The starting design is a 125-residue nanobody, modelled against a TrkA C-terminal domain-containing protein from Duncaniella.

Target sequence: LNKNLLASSRIFQMLLDSDTSTSKCLALADAEVAEIVAREGSKITRGPVKDLKLSRDMTIAGLIRDGKGYLVSGNTVIEPGDSVVVFTLNGVIHKVEKLFK

Starting nanobody sequence: QVQLQESGGGLVQPGGSLRLSCAASGFTILLARMGWFRQAPGKEREFVAASNGIGGSTNYADSVKGRFTISTDNAKNTVYLQMNSLNSGDTAVYYCAATMNPYNTDYSDEDYKYWGQGTQVTVSS

Here is the predicted structure of the unmutated complex.
Amino acid sequence: LNKNLLASSRIFQMLLDSDTSTSKCLALADAEVAEIVAREGSKITRGPVKDLKLSRDMTIAGLIRDGKGYLVSGNTVIEPGDSVVVFTLNGVIHKVEKLFK
Amino acid sequence: QVQLQESGGGLVQPGGSLRLSCAASGFTILLARMGWFRQAPGKEREFVAASNGIGGSTNYADSVKGRFTISTDNAKNTVYLQMNSLNSGDTAVYYCAATMNPYNTDYSDEDYKYWGQGTQVTVSS
């Protein structure tokens, strides 16, 4: 709950810049949200997001690097120290968190 | 529970148009890759079109480029497939599919976890 407050606000603003109806869609989502810092040597940093074979029940919405927010694409490489915002379904968030260690 | 419900299929003459709809519940299409697949009798299911929620990119099978357009209405949590200039090769059951992982560049049906029941499109002379 508390970890959603600041990160959700930043990601919420990034998504709102693209579509004014987005806030209603996110409020209806049955998803868990987390902001997770990527550690040196973690699986999430090993290559472009598209090549990591991530779960079909997760998405990476964005990252915060050097105080700036960025949307993530398949070509994005997550770097150690990035603060990464993920959405998950079906309770997979704790499995997803392990990718960042 | 995640559910996908297609509608809008039917019988159409060659050269005609149809618009398919897929209403999603249990997740927001904004966070997902939504896709359309089709399967003709005796053939394997094939990719038709996809739309990523975040970033908004689209992709199409070569056989439908320029004729089909995928689009979304985030407020209704619905994805559409506008199909124009239809021909007999487009006759198939069309399936809506979804995955939360929008970054996979392999557009195979193995990447999608959630599927609708399908809607029949028949193009007849």

Every structure and binding effect described here is computed, not measured. Residues are numbered sequentially along each chain, not by an antibody scheme, and belong to the binder unless marked as the target's.

The nanobody sits on the target mainly through its third binding loop, CDR3. T99, M100 and N101 hydrogen-bond along the target stretch from L54 to T59, while M100 also rests against target F87 and L89. Y103 lies among target V49, K50 and V72 to G74. K113 forms a salt bridge with target D57, and Y114 hydrogen-bonds to target D57 and N90. From CDR1, L30 meets target L26 and L31 meets target T59 and F87, while I54 in CDR2 touches target L15 and A61.

Each mutant is compared with the parent sequence, the best design so far, and its substitutions are carried forward only if predicted binding improves.

## Mutant 1: Y103L

With Y103L in place, the nanobody is predicted to bind more loosely. The tyrosine lies against target V49, K50 and V72 to G74 and hydrogen-bonds to the target backbone at I60 and V72. Leucine is smaller and has no hydroxyl, which may matter in this parent, but the mutant cannot be placed reliably enough to read its contacts.

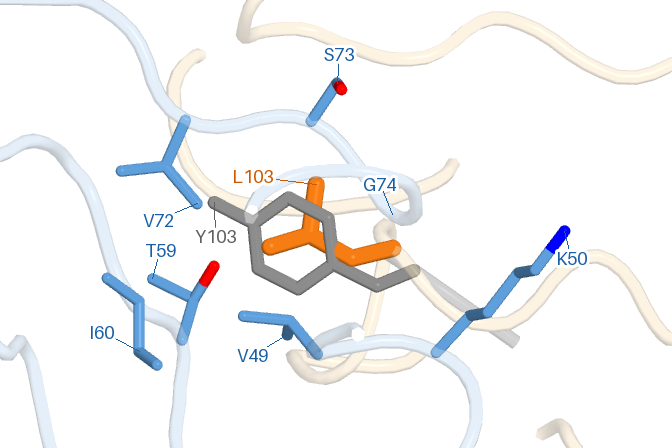
Y103L near target V49, K50, I60 and V72, with the old side chain in gray, the new one in orange and target residues in blue. The close-ups each come from a single predicted structure, whose polar contacts are dashed; the text goes by what most predictions agree on, which may be fewer bonds.

## Mutant 2: N101V

N101V likely disfavors complex formation. In the parent, this CDR3 asparagine touches target L54 and R56 and hydrogen-bonds to the target backbone at L54 and M58. No dependable pose emerges for the mutant. Valine lacks the amide group, so a plausible cost is that the target backbone loses a polar partner.

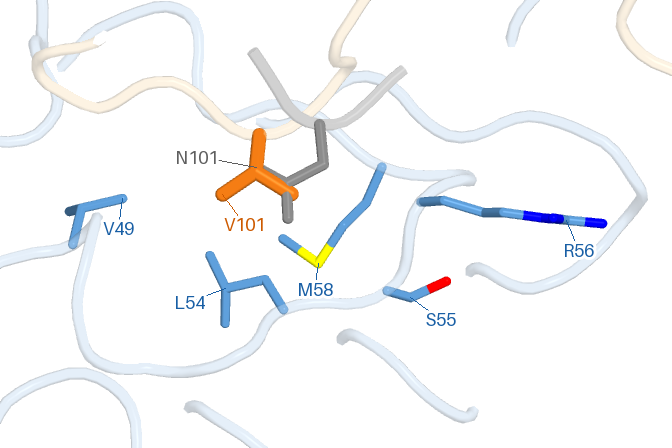
N101V beside target L54, S55, R56 and M58.

## Mutant 3: L31K and M100D

In predicted binding, the mutant carrying L31K and M100D is impaired. L31 and M100 approach target F87 from different loops, and both substitutions put a charge where a hydrophobic side chain was. Stripping water from a charge is costly, which could explain the result, although the pose is uncertain and neither change can be blamed alone.

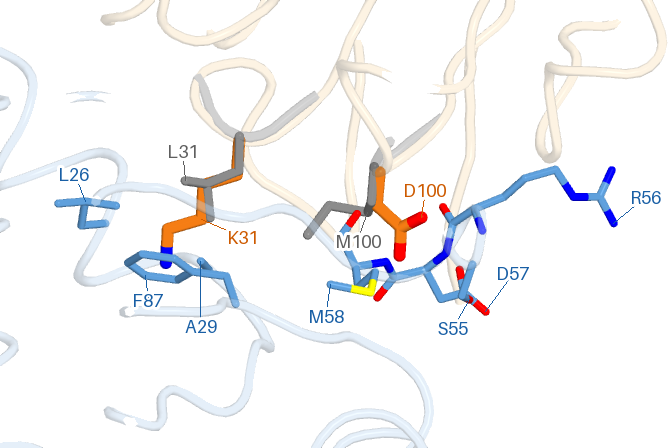
L31K and M100D, laid onto the parent's pose, near target L26, R56, D57 and F87.

## Mutant 4: G26P, P102A and D111S

All told, the mutant with G26P, P102A and D111S is expected to bind much as the parent does. In CDR1, P26 gains backbone interactions with target A29 and D30, where glycine only grazed target D30 and L89. Positions 102 and 111 stay at the fringes of target T59 and R56, respectively. New contacts need not bring a net gain, and the parent sequence stays.

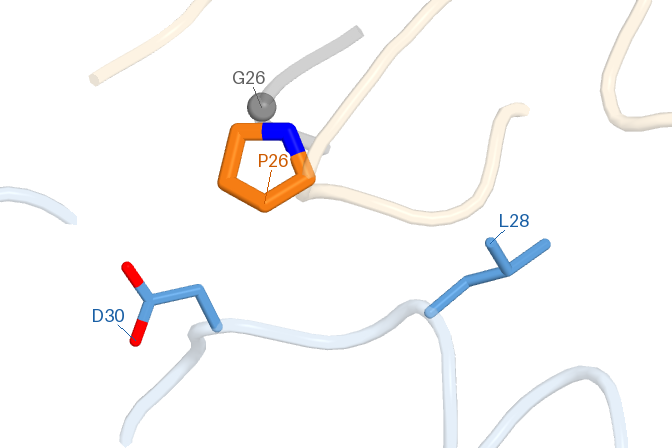
G26P beside target L28 and D30.

## Mutant 5: M100L, T105S and K113I

The mutant combining M100L, T105S and K113I is predicted to associate less readily than the parent. T105 has no lasting target contact, but M100 fits against target D57, M58, F87 and L89, and K113 pairs with target D57. Branched leucine may fit less well than flexible methionine, and isoleucine cannot form a salt bridge. With the pose unresolved, both remain possible causes.

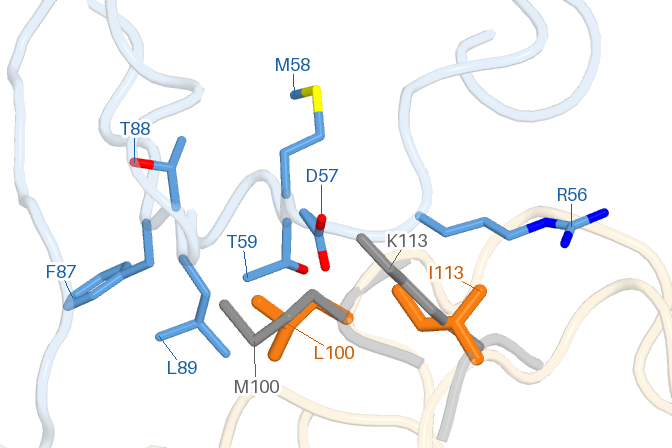
M100L and K113I near target R56, D57, F87 and L89.

## Mutant 6: L30M and T99P

Carrying L30M and T99P, the nanobody is computed to bind less tightly than the parent. L30 normally leans on target L26, and T99 hydrogen-bonds to the backbone of target R56. Proline has neither a hydroxyl nor a backbone NH and could distort the start of CDR3. No trustworthy pose confirms this, and L30M may contribute.

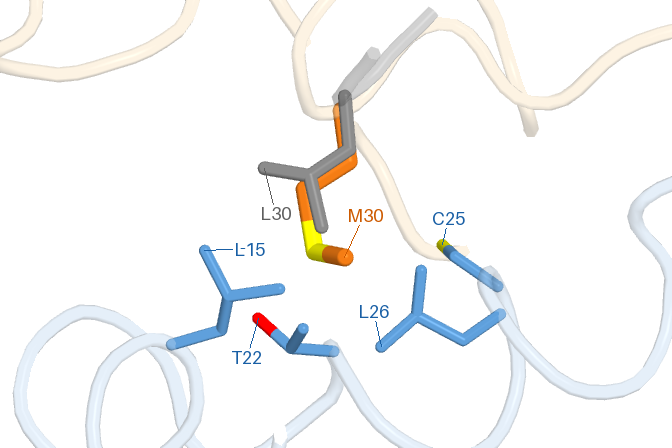
L30M, laid onto the parent's pose, near target L15, T22, C25 and L26.

## Mutant 7: T28P

Once T28P is introduced, the nanobody is predicted to bind more tightly. T28 in CDR1 has no stable partner, whereas proline settles against target T22 and F87. Its ring offers nonpolar surface and may also steady the loop, apparently outweighing the loss of contact between I54 and target L15. T28P enters the parent sequence.

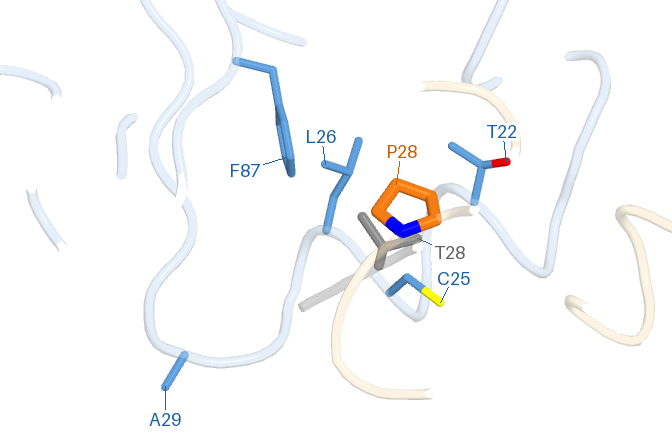
T28P near target T22, C25, L26 and F87.

## Mutant 8: Y103L

On the parent containing P28, Y103L likely disfavors complex formation. Leucine keeps contact with target V49, S73 and G74 but gives up target K50, T59, I60 and V72, including the hydrogen bond to the I60 backbone. In this version of the loop, the shorter reach seems to go uncompensated.

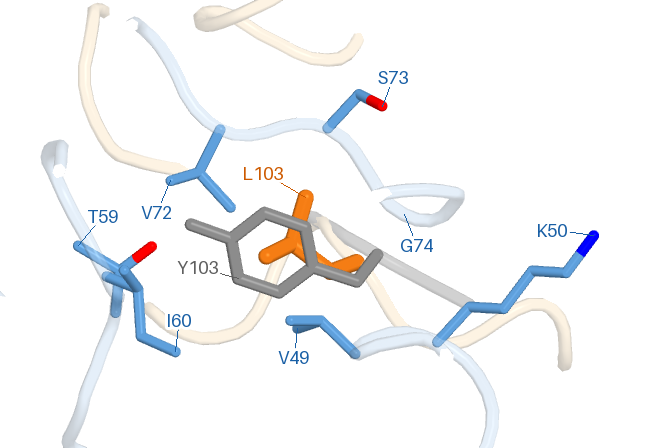
Y103L among target V49, I60, S73 and G74.

## Mutant 9: L30S, E110D and D111E

Predicted binding is essentially unchanged by L30S, E110D and D111E. L30, which touches target L15 in this parent, becomes a serine that only skims target M14 and S18. Both CDR3 substitutions preserve the negative charge: position 110 keeps its backbone hydrogen bond to target R56, and position 111 still just brushes that residue. The leucine at 30 looks dispensable here, but nothing is carried forward.

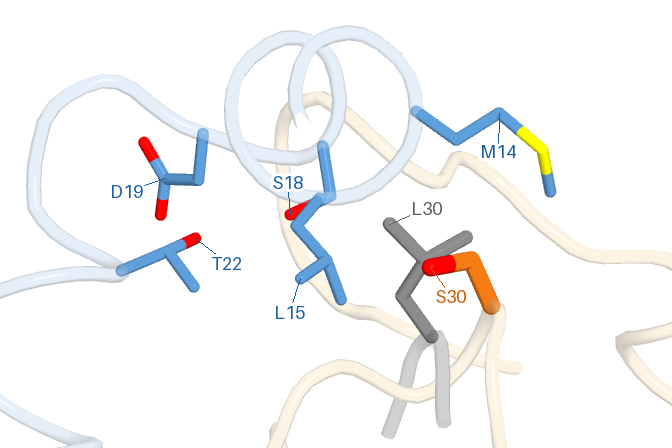
L30S near target M14, L15 and S18.

## Mutant 10: K113Y

Overall, the K113Y mutant is expected to bind more weakly. Tyrosine still lies against target R56, but the salt bridge to target D57 is gone. Elsewhere, M100 loses its backbone hydrogen bond with target R56, N101 its packing against target L54, and Y103 its contact with target K50. This suggests that the charge pair helps hold much of CDR3 in position.

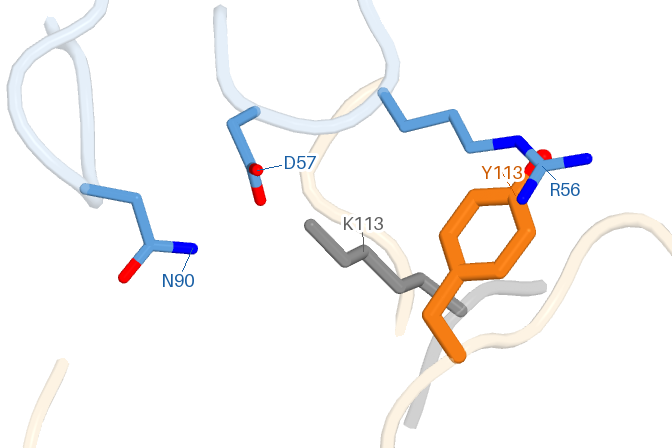
K113Y beside target R56, D57 and N90.

## Mutant 11: P102L, Y103K and Y112L

With P102L, Y103K and Y112L, the nanobody is predicted to associate far less readily. In the parent, P102 touches target T59, Y103 fills the site around target V49 and V72, and Y112 only grazes target R56. The mutant finds no convincing pose. A charge in the partly nonpolar site of residue 103 is a reasonable suspect, but the three CDR3 changes cannot be separated.

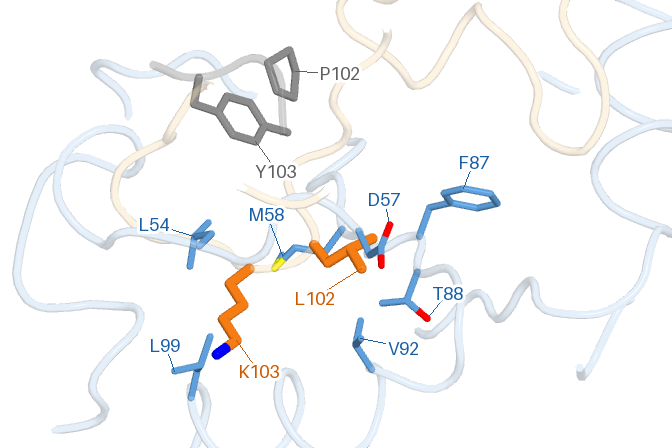
P102L and Y103K, laid onto the parent's pose, with target L54, D57, M58 and F87.

## Mutant 12: I54F and D109P

The mutant with I54F and D109P is computed to bind less tightly than the parent. Phenylalanine meets target A61 just as isoleucine does, and position 109 in CDR3 has no persistent contact before or after. P28 even gains contact with target L26, so the contacts do not explain the decline.

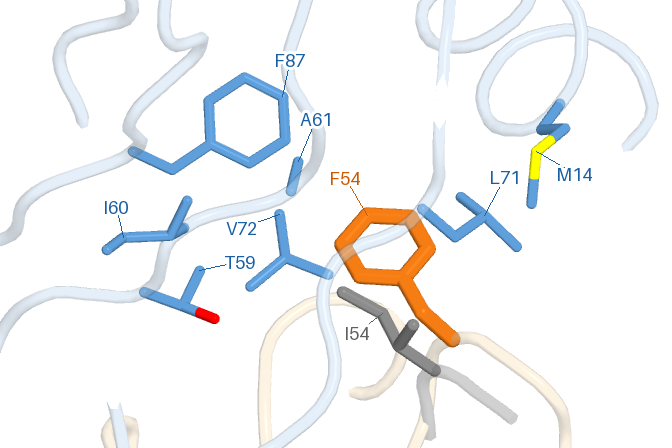
I54F near target M14, I60, A61 and V72.

## Mutant 13: I54F, P102M and D109P

Once I54F, P102M and D109P are made together, predicted binding is tighter. F54 rests on target L15, where I54 touched target A61, and Y103 regains a hydrogen bond to the backbone of target V72. P109 still has no steady partner.

Only P102M distinguishes this mutant from the previous one, so it makes the difference in this combination. Yet methionine touches target T59 less than proline does, which suggests an indirect effect, perhaps a release of backbone constraint in CDR3. All three substitutions join the parent sequence.

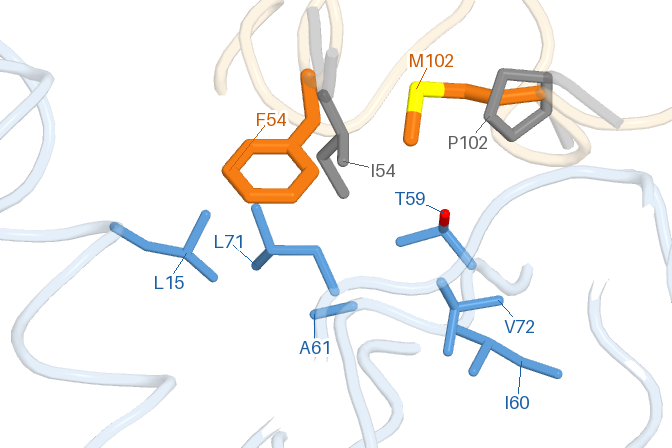
I54F and P102M near target L15, T59, A61 and V72.

## Mutant 14: Y103L and D111E

Together, Y103L and D111E likely favor complex formation. Leucine touches only target V49 and S73 and forfeits the hydrogen bonds to target I60 and V72, while residue 111 remains at the edge of target R56. These contacts do not account for the gain.

Y103L alone lowers predicted binding in two earlier parents, and D111E appears in the neutral mutant 9. The loop that now carries M102 and P109 may suit leucine better, or E111 may help here. Both substitutions are carried forward.

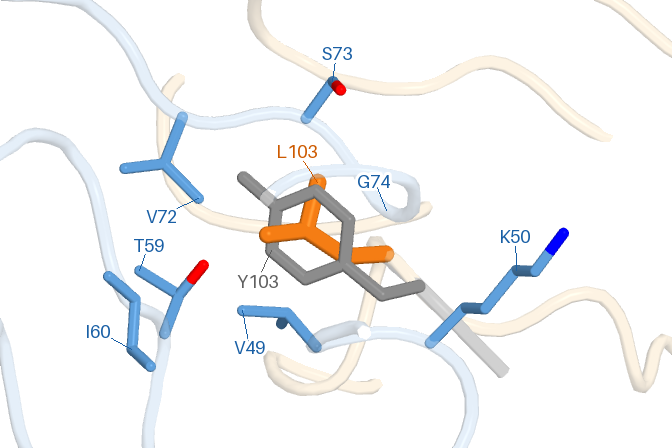
Y103L beside target V49, K50, V72 and S73.

## Mutant 15: P28F and N101F

In predicted binding, the mutant with P28F and N101F is severely impaired. P28 now nestles against target A27, L28 and A31, and N101 still hydrogen-bonds to the backbone of target L54. Bulky rings could crowd either site, and phenylalanine, like valine earlier, removes the amide at 101. The mutant's placement is too uncertain to tell which matters more.

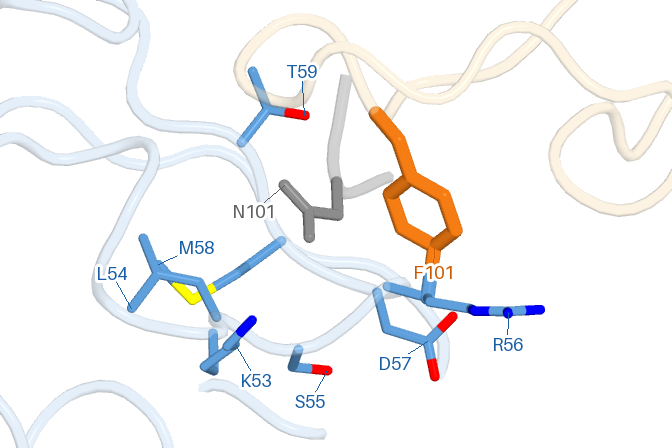
N101F beside the target stretch from K53 to T59.

## Mutant 16: L31Y, M100I and E110D

All told, L31Y, M100I and E110D are expected to make binding much weaker, and no reliable pose results. In the parent, L31 contacts target L28, T59 and F87, while M100 spans target D57 to T59 and F87 to L89. A larger ring and a branched side chain may fit this shared patch poorly. E110D is a less obvious suspect, since it preserves the bond to target R56 in mutant 9.

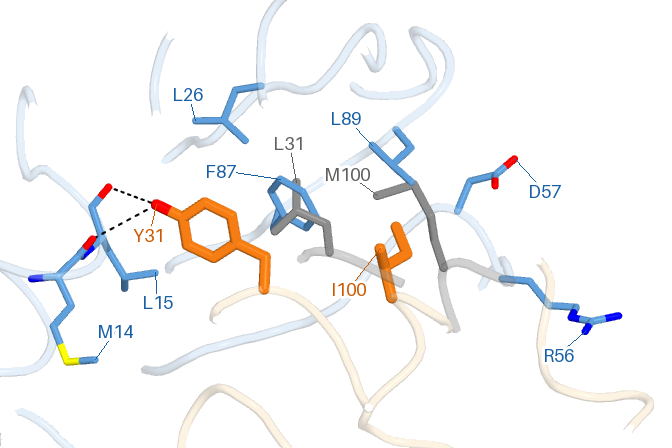
L31Y and M100I near target L26, D57, F87 and L89.

## Mutant 17: P28I, F54Y and Y112F

The mutant carrying P28I, F54Y and Y112F is modelled as associating less readily. I28 keeps target L28 but loses target A27 and A31. Y54 trades nonpolar contact with target L15 and A61 for a hydrogen bond to the backbone of target I60, while F112 retains its backbone bond to target R56. Lost packing in CDR1 or CDR2 may cost more than the new bond repays.

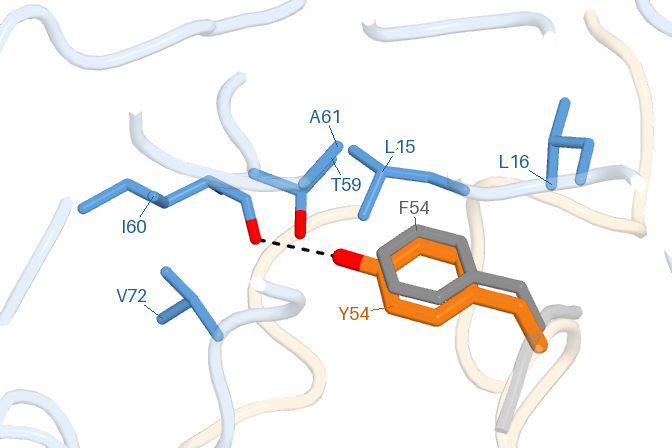
F54Y near target L15, I60 and A61.

## Mutant 18: L31M and N104Y

With L31M and N104Y, the nanobody is predicted to bind far less tightly than the parent. The substitutions replace the leucine against target L28, T59 and F87 and the CDR3 asparagine against target K50. A longer chain at 31 or a bulky ring at 104 could spoil the fit, but without a credible pose the cause remains open.

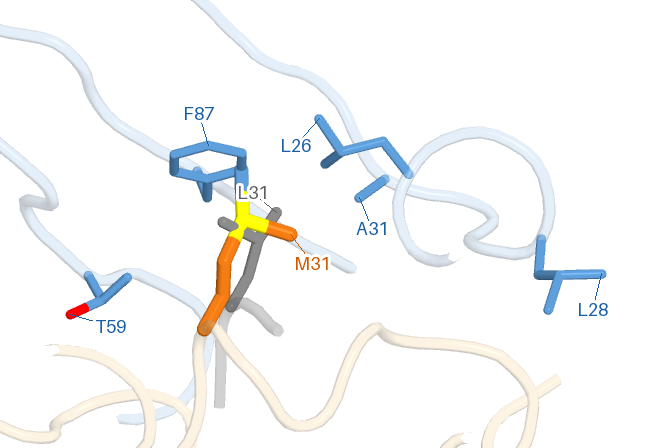
L31M near target L28, T59 and F87.

## Mutant 19: F54L and E110D

With F54L and E110D in place, the nanobody is expected to bind more loosely. The binder's new leucine reaches target A61 but no longer target L15, while D110 keeps the backbone bond to target R56. P28 and L31 both lose target L28, although M100 gains packing against target R56 and L103 against target V72. The smaller side chain at 54 may let the nanobody shift unfavorably, though its effect is not isolated.

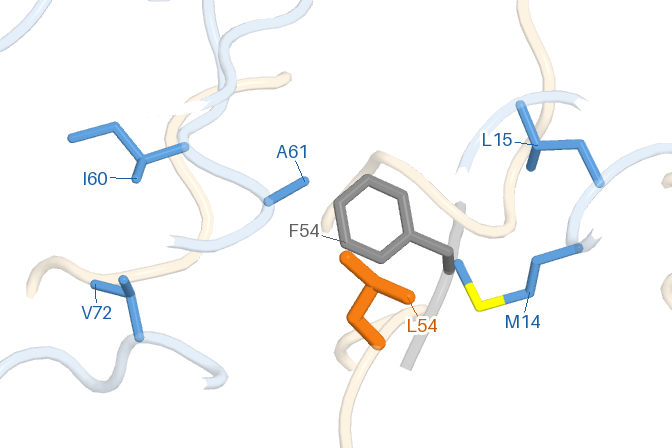
F54L near target M14, L15 and A61.

## The final design and what the target favors

The best design is mutant 14, which carries T28P, I54F, P102M, Y103L, D109P and D111E. Its predicted binding is far better than that of the starting design, and its interface is modelled with moderate confidence.

Final sequence: QVQLQESGGGLVQPGGSLRLSCAASGFPILLARMGWFRQAPGKEREFVAASNGFGGSTNYADSVKGRFTISTDNAKNTVYLQMNSLNSGDTAVYYCAATMNMLNTDYSPEEYKYWGQGTQVTVSS

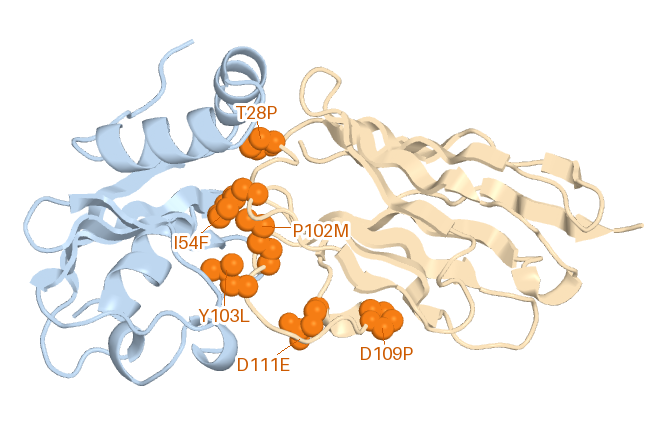
The whole final complex, with the target in pale blue, the binder in pale orange and the side chains that differ from the start as orange spheres.

The predictions favor a CDR3 that follows the target from L54 to T59, with an asparagine at 101 to bond to the target backbone and a lysine at 113 to pair with target D57. Single substitutions support both choices. They also favor keeping the hydrophobic L31 and M100 around target F87, though that evidence comes from combined changes. The hydrogen bonds from Y114 to target D57 and N90 are present at both start and finish, but go untested.

Around this core, the preferred design has a compact proline at 28 and a phenylalanine at 54 reaching target L15 and A61. Positions 102 and 103 depend on context: methionine at 102 helps alongside F54 and P109, and leucine at 103 is favored over tyrosine only in that later background, together with E111. Positions 26, 30 and 111 appear more tolerant.

The predictions argue against nonpolar replacements at 101 and against losing the charge at 113. More tentatively, they disfavor proline at 99, added bulk at 28 or 104, and charges at 31, 100 or 103, where the target offers nonpolar surface.